# Designing an antibody Fv against a SpoVT-AbrB domain-containing protein

The surface this binder covers has an acidic edge, where a strand turns into a loop, and a helical face that mixes leucines with polar side chains. It belongs to a SpoVT-AbrB domain-containing protein from Bacilli. All structures are computed, and the effect of each change is inferred from a predicted interface rather than measured.

Target sequence: MELAKLTSKGQITVPKKIRSLLQVDEGDRIAFIENDDFVIMAKADLVKLHQLEAFLSDGKFQRLIQTANQQLEE

Starting Fv: VH: EVQLVESGGGLVKPGGSLKLSCAASGFIFSLFRMSWVRQTPEKRLELVAHISSRGSRKYYPDTVKGRFTISRDNAKNTLYLQMSSLKSEDTAMYYCTRDAVIYYFSLYWGQGTTLTVSS VL: DIVMTQSHKFMSTSVGDRVSITCKASQDIDFFLAWYQQRPGQSPKLLIYSALFQFTGVPDRFTGSGSGTDFTFTISSVQAEDLAVYYCQQFTGYLTTFGGGTKLEIK

Modelled complex:
Amino acid sequence: MELAKLTSKGQITVPKKIRSLLQVDEGDRIAFIENDDFVIMAKADLVKLHQLEAFLSDGKFQRLIQTANQQLEE
Amino acid sequence: EVQLVESGGGLVKPGGSLKLSCAASGFIFSLFRMSWVRQTPEKRLELVAHISSRGSRKYYPDTVKGRFTISRDNAKNTLYLQMSSLKSEDTAMYYCTRDAVIYYFSLYWGQGTTLTVSS
Amino acid sequence: DIVMTQSHKFMSTSVGDRVSITCKASQDIDFFLAWYQQRPGQSPKLLIYSALFQFTGVPDRFTGSGSGTDFTFTISSVQAEDLAVYYCQQFTGYLTTFGGGTKLEIK
């Protein structure tokens, strides 16, 4: 888990480990994809975003989330 | 298979109200953003409302803001559109859509329900 | 609002021809563009998203290209069932907007 401090102007420094993981550098763009409860951070790359949409839409992932939600309701 | 079935359309006088429903099946409803998109008699497509997967965020263009309310009941797999202060320009075919997870385009569309606003 | 313009409301073609439909955005929308087909009496169907990608089950003859403000939808070899209206849509944010549509007529 990496932490970044927010400035008074709403700026963060993306941690070096996170920049390496996302394969981003100066001049690259980062996509912030909101969900109701959290935000997904990803490289704003056509191929990377396509893969992310496909993964999150996959029936295997959907079944995982459905099971977790059922457990939280108990 | 993904299914979206709209209902509740009809004929309403200007100033009236109507509530549309969309019954969803074939997917985990609570994972997907949903929208209402209307098609005017001139065949123009217009987004009228968008709702987040758990319903905490709702978005409207200025043309309907304050008059329309999108809502969802994830326990019943149902999307709603409450319309009030209806105008003749609201006459359209209304489609329920299941949107992408990270994107805002519409993957699946229902068959639509017709609203006519006429004196 | 981001205005999406499809300059040709109607286009006429023949089976086997290659046809291209254009869509222009009033500002840079990167690759955040989708294409829909609406056959007579049917709901719109997603064909292309992110300017380039075919949705599941879409025939290979349907392709998309472009980025920024200028986008093209191409049918490489028109079939009789391709009689439809084709719409572009920008999706840079929650409030998406559509082009006016291009009706493809088959001779």

Binder residues carry HC for the heavy chain or LC for the light chain, and residues without a prefix are the target's. Numbering is sequential along each chain and follows no antibody scheme.

At the start, CDR-H2 surrounds Asp36 and reaches Glu34 and Asp37. CDR-H1 lies on Gln62, Ile65 and Gln66. CDR-H3 hydrogen-bonds to Glu53 through its backbone and sits among Ile33, Leu49, Leu52 and Leu56. The light chain covers Leu46, Leu49 and His50 and pairs with Arg29. Each candidate is made from the running best, initially this starting design, and compared with it.

## Asparagine in place of HC Ser30

For this variant, the predicted strength of binding persists. Neither serine nor asparagine makes a lasting target contact from this CDR-H1 position, so the amide appears to find no partner here. The starting design stays.

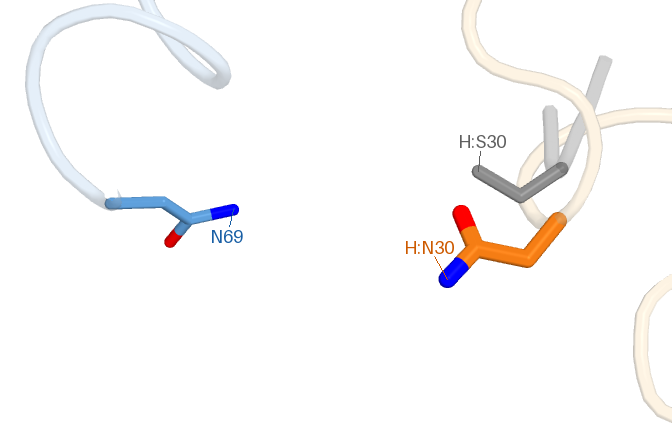
Asparagine in place of HC Ser30 near Asn69, with the old side chain gray, the new one orange and the target blue. In every panel, a dashed line is a polar contact in that particular model; the text goes by what most predictions agree on, which may be fewer bonds.

## Threonine in place of HC Val101, proline in place of LC Phe31, tyrosine in place of LC Phe53, leucine in place of LC Tyr94

When these changes are introduced, the modelled complex is weaker. HC Thr101 keeps valine's contacts with Glu53 and Leu56, and LC position 94 engages the target with neither residue. LC Pro31, however, only grazes Leu46, where phenylalanine covered Leu46 and Leu49. LC Tyr53 keeps His50 but loses Leu46. Poorer coverage of the leucines is a plausible cause, though no single change is isolated. None is kept.

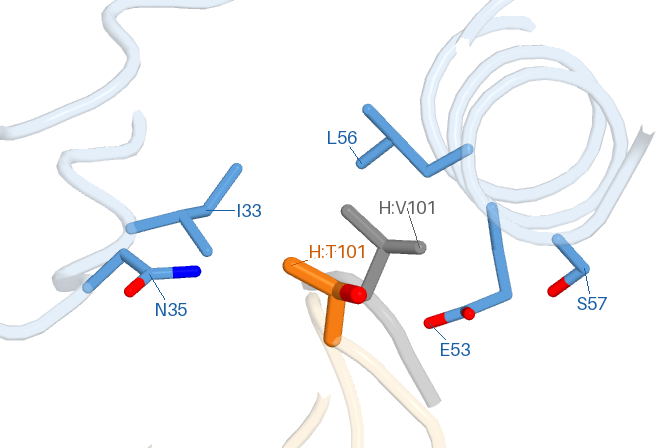
Threonine in place of HC Val101, with Glu53, Leu56 and Ser57.

## Tryptophan in place of HC Ile28, histidine in place of HC Ser52, arginine in place of HC Tyr103, asparagine in place of LC Tyr49

For this variant, the predicted affinity declines. HC Trp28 keeps Gln62 but loses Gln66, and HC His52 leans on Glu34 instead of hydrogen-bonding to Asp36. HC Arg103 gains a salt bridge to Glu53 while giving up Leu49. LC Asn49 hardly reaches His50, which tyrosine both touched and hydrogen-bonded. The new charge pair apparently cannot offset these scattered losses, and the set is dropped.

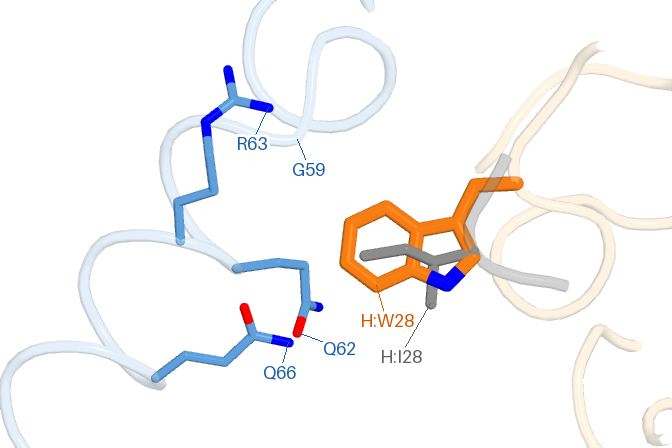
Tryptophan in place of HC Ile28, with Gly59, Gln62, Arg63 and Gln66.

## Lysine in place of HC Arg54, leucine in place of HC Ala100, lysine in place of HC Tyr103, arginine in place of LC Tyr94

According to the prediction, this variant binds far worse than the running best. The model cannot place it reliably, so its contacts explain nothing. Previously, HC Arg54 engaged Asp36 and Asp37, HC Tyr103 lay on Leu49 and Glu53, HC Ala100 grazed Glu53, and LC Tyr94 had no lasting partner. Blame cannot be divided among the changes, and all are discarded.

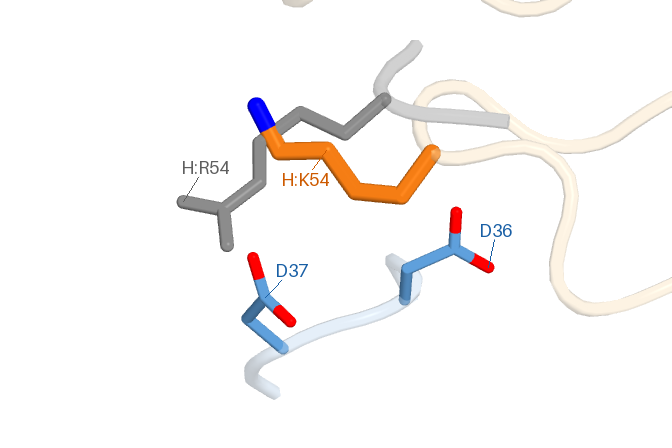
Lysine in place of HC Arg54, with Asp36 and Asp37.

## Leucine in place of HC Ser53

For this binder, the change is predicted to be binding-neutral. Serine hydrogen-bonds to Asp36 through both side chain and backbone. Leucine keeps the backbone bond and rests against Asn35, while HC Gly55 and HC Arg57 gain bonds to Asp36. The loop seems able to compensate for the missing hydroxyl. Serine stays.

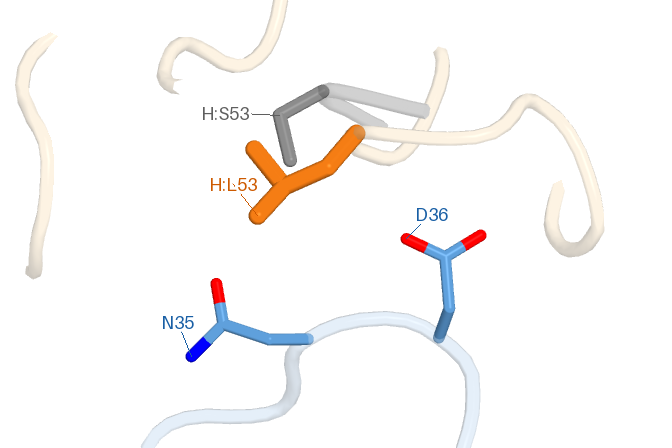
Leucine in place of HC Ser53, with Asn35 and Asp36.

## Valine in place of HC Leu31

In this mutant, predicted target binding is enhanced. Leucine touched Ile65, and the shorter valine touches both Ile65 and Gln62. HC Ile28 also gains Arg63, HC Arg54 reaches Asn69, and the HC Gly55 backbone bonds to Asp36. A more compact side chain may let the heavy chain settle closer to the helix. This candidate becomes the running best.

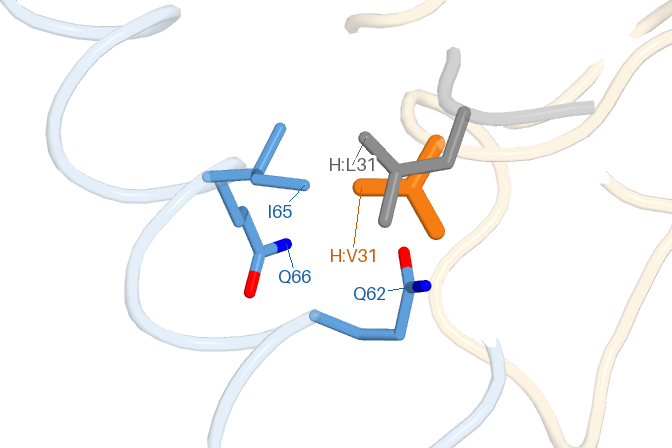
Valine in place of HC Leu31, with Gln62, Ile65 and Gln66.

## Isoleucine in place of LC Phe31

For this variant, the predicted strength of binding shrinks. Phenylalanine spans Leu46 and Leu49, whereas isoleucine reaches only Leu46. The neighbouring salt bridge from LC Asp30 to Arg29 disappears, as do CDR-H2 bonds to Glu34 and Asp36. Together with the earlier proline variant, this suggests that the site needs the breadth of an aromatic ring as well as hydrophobicity. Phenylalanine stays.

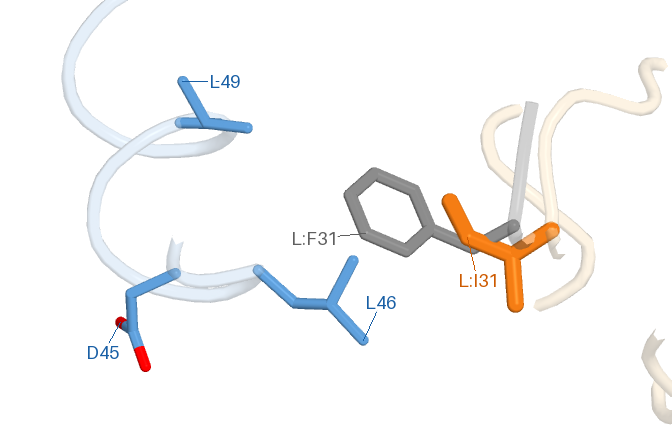
Isoleucine in place of LC Phe31, with Asp45, Leu46 and Leu49.

## Phenylalanine in place of HC Tyr103

When this change is introduced, the modelled complex is about as tight as before. The ring still lies on Leu49 and Glu53 and adds His50, while CDR-H1 loses some of its helix contacts. Tyrosine's hydroxyl had no bond to the target, which may be why it is dispensable. The running best is unchanged.

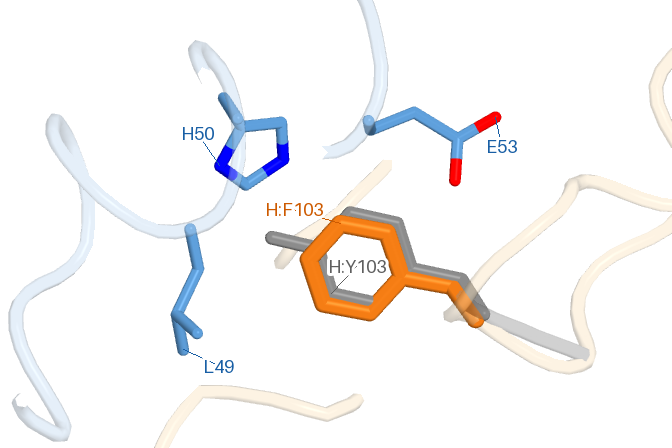
Phenylalanine in place of HC Tyr103, with Leu49, His50 and Glu53.

## Isoleucine in place of HC Val31, aspartate in place of HC Ser53, arginine in place of HC Tyr103, arginine in place of HC Tyr104

For this variant, the predicted affinity declines steeply. No dependable arrangement of the complex emerges. The original residues at these positions met Gln62 and Ile65, Asp36, Leu49 and Glu53, and Glu34, respectively. An aspartate beside Asp36 could be repelled, and adjacent arginines could disturb CDR-H3, but both ideas are conjecture. Nothing is carried forward.

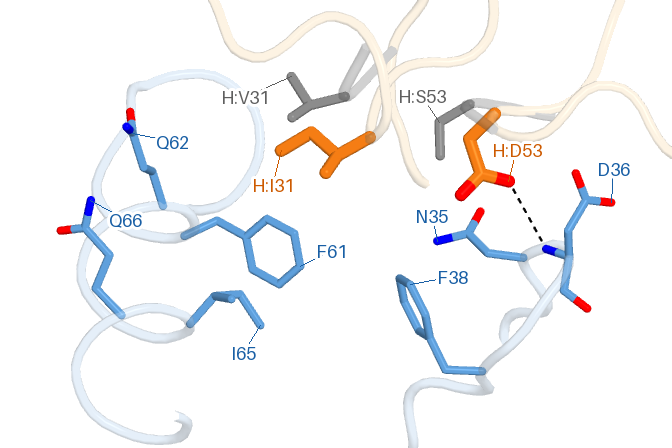
Isoleucine in place of HC Val31 and aspartate in place of HC Ser53, with Asn35, Asp36, Phe38, Gln62 and Ile65.

## Tryptophan in place of HC Tyr104

According to the prediction, this variant binds better than the running best. Tyrosine hydrogen-bonded to Glu34, which tryptophan merely brushes. Elsewhere, HC Arg54 gains hydrogen bonds to Asn35 and HC Phe32 meets Ser57, while HC Ile28 and HC Val31 lose helix contacts. The local contacts do not explain the gain, although the larger ring might support the loops differently. This is the new running best.

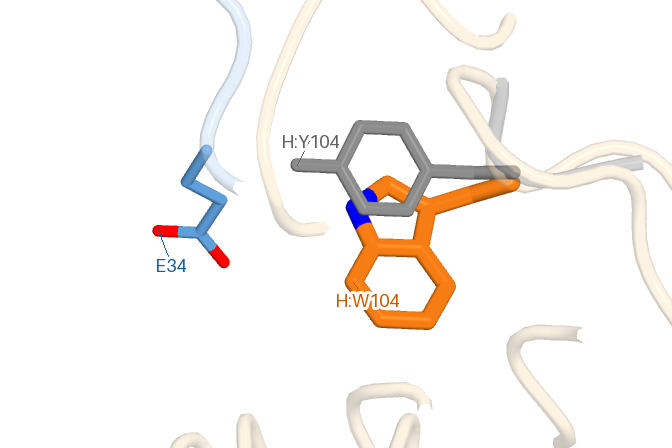
Tryptophan in place of HC Tyr104, with Glu34.

## Serine in place of HC Ala100

For this binder, the change is predicted to hinder binding. Both residues lie only lightly against Glu53, and the added hydroxyl forms no bond to the target. HC Arg54 trades its Asn35 bonds for a salt bridge to Asp37, and HC Ser53 gains a bond to Asp36. These shifts offer no clear cause. Alanine stays.

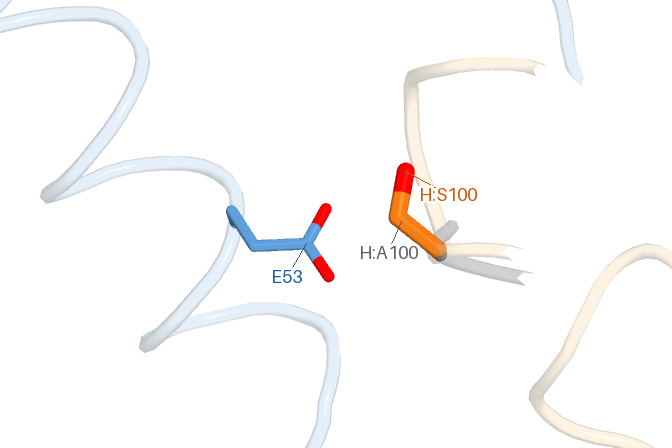
Serine in place of HC Ala100, with Glu53.

## Asparagine in place of HC Ser30, phenylalanine in place of HC Tyr103, leucine in place of LC Ser50, isoleucine in place of LC Leu52

In this mutant, predicted target binding is enhanced. HC Asn30 now hydrogen-bonds to the Gln66 backbone and, through its own backbone, to Asn69, where serine had no partner. HC Phe103 sits firmly on Leu49 and Glu53, which tyrosine had come to touch only loosely. LC Leu50 covers Leu46 and His50, where serine just grazed Leu46, and LC Ile52 keeps the Leu46 contact.

Both HC changes were neutral alone in earlier backgrounds. The gain may therefore come from fuller hydrophobic coverage by the light chain, or from changes acting together, but none can claim it individually. All are carried into the new running best.

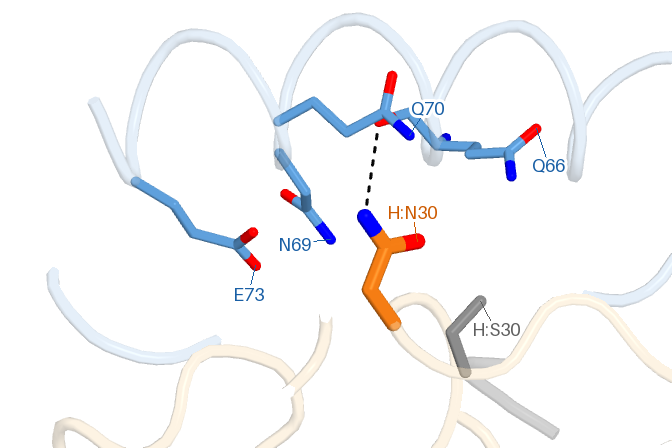
Asparagine in place of HC Ser30, with Gln66, Asn69, Gln70 and Glu73.

## Histidine in place of HC Val101

For this variant, the predicted strength of binding persists. Histidine keeps valine's contacts with Glu53, Leu56 and Ser57, and adds hydrogen bonds to Gln62 and the Leu56 backbone. Meanwhile, HC Phe32 loses Ser57 and HC Ala100 loses Glu53. These losses, or the cost of taking polar groups out of water, may cancel the new bonds. Valine stays.

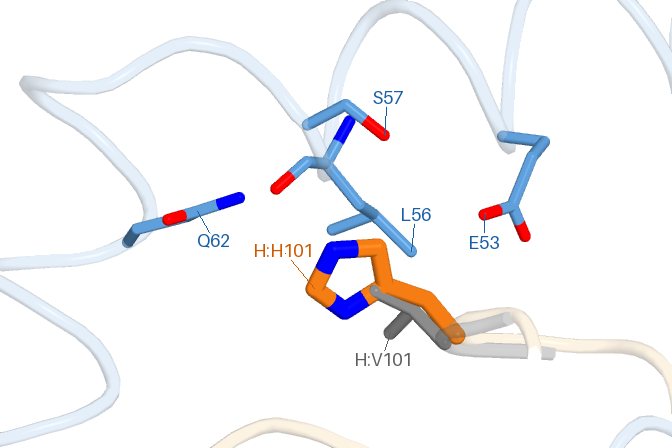
Histidine in place of HC Val101, with Glu53, Leu56, Ser57 and Gln62.

## Alanine in place of HC Ser52

When this change is introduced, the modelled complex is essentially no different. Alanine still touches Asp36 but cannot make serine's hydrogen bond. As at HC position 53, one hydroxyl seems expendable, probably because the rest of the loop still holds Asp36. Serine stays.

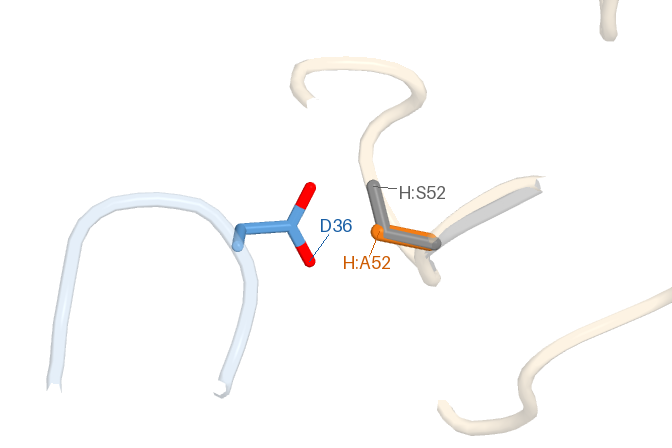
Alanine in place of HC Ser52, with Asp36.

## Leucine in place of LC Asp30

For this variant, the predicted affinity holds steady. The salt bridge to Arg29 gives way to simple side-chain contact. Across the interface, HC Ile28 leaves the helix while HC Val31 and HC Arg54 find new partners. A peripheral charge pair often competes with water, which may explain why this one is replaceable. Aspartate stays.

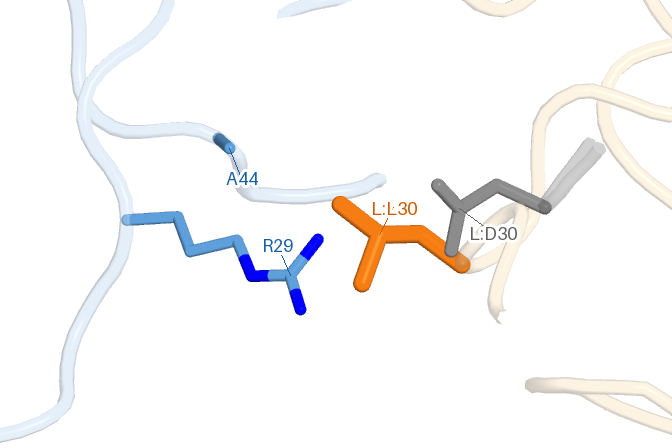
Leucine in place of LC Asp30, with Arg29 and Ala44.

## Serine in place of HC Phe32, histidine in place of HC Arg54, lysine in place of HC Arg57, phenylalanine in place of LC Leu50

According to the prediction, this variant binds far worse than the running best. HC Ser32 loses the ring's contacts with Ser57 and Gln62. HC His54 keeps Asp36 but gives up the Asp37 salt bridge and arginine's reach to Asn69, Leu72 and Glu73. HC Lys57 moves from Asp36 to Glu34, and LC Phe50 adds Leu49. HC Asn30 also loses its hydrogen bonds. The heavy chain's looser hold on the helix is a likely cause, though the changes are not separated. The set is dropped.

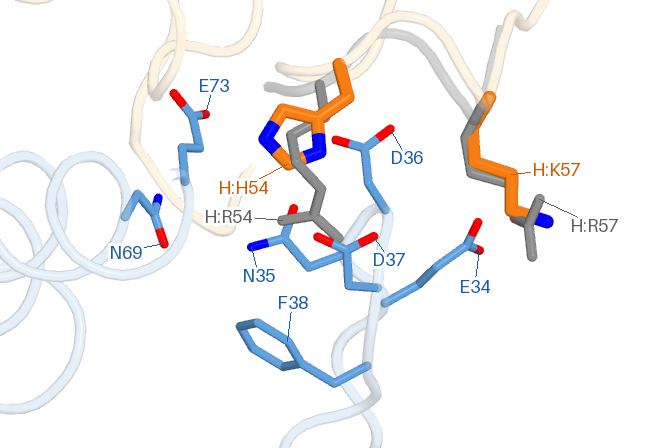
Histidine in place of HC Arg54 and lysine in place of HC Arg57, with Glu34, Asp36, Asp37, Asn69 and Glu73.

## The resulting design

The overall best carries HC Asn30, HC Val31, HC Phe103, HC Trp104, LC Leu50 and LC Ile52. It is predicted to bind far better than the starting design, with moderate confidence in the modelled interface.

Final Fv: VH: EVQLVESGGGLVKPGGSLKLSCAASGFIFNVFRMSWVRQTPEKRLELVAHISSRGSRKYYPDTVKGRFTISRDNAKNTLYLQMSSLKSEDTAMYYCTRDAVIFWFSLYWGQGTTLTVSS VL: DIVMTQSHKFMSTSVGDRVSITCKASQDIDFFLAWYQQRPGQSPKLLIYLAIFQFTGVPDRFTGSGSGTDFTFTISSVQAEDLAVYYCQQFTGYLTTFGGGTKLEIK

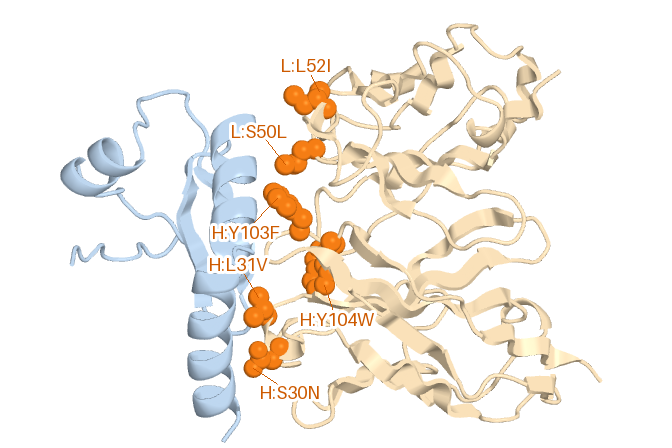
The whole final complex, with the target pale blue, the binder pale orange and the side chains that differ from the start as orange spheres.

## What this target wants from a binder

Over Leu46, Leu49 and His50, the predictions favor broad hydrophobic coverage. The clearest case is phenylalanine at LC 31, where isoleucine falls short. The best design surrounds it with LC Tyr49, LC Leu50, LC Ile52 and LC Phe53, and either phenylalanine or tyrosine serves at HC 103.

At Glu53, the modelled anchor is the backbone of HC 101 and HC 102, with HC Ile102 against Ile33 and Leu52. Valine or histidine fits at HC 101. Alanine is favored over serine at HC 100, and tryptophan over tyrosine at HC 104, for reasons the contacts leave open.

Along the helix from Gln62 to Glu73, the predictions favor compact valine over leucine at HC 31, flanked in the best design by HC Asn30 and HC Phe32. The acidic loop is held by CDR-H2 hydrogen bonds to Asp36, and the long, positive HC Arg54 links Asp37 to the helix. The hydroxyl at HC 52 or HC 53 can be spared singly, as can the charge at LC 30.

The predictions also caution against replacing HC Arg54, shrinking HC Phe32 or putting a positive charge at HC 103, although these changes appear only in combinations. An added hydrogen bond or salt bridge is not, by itself, a reason to expect tighter binding.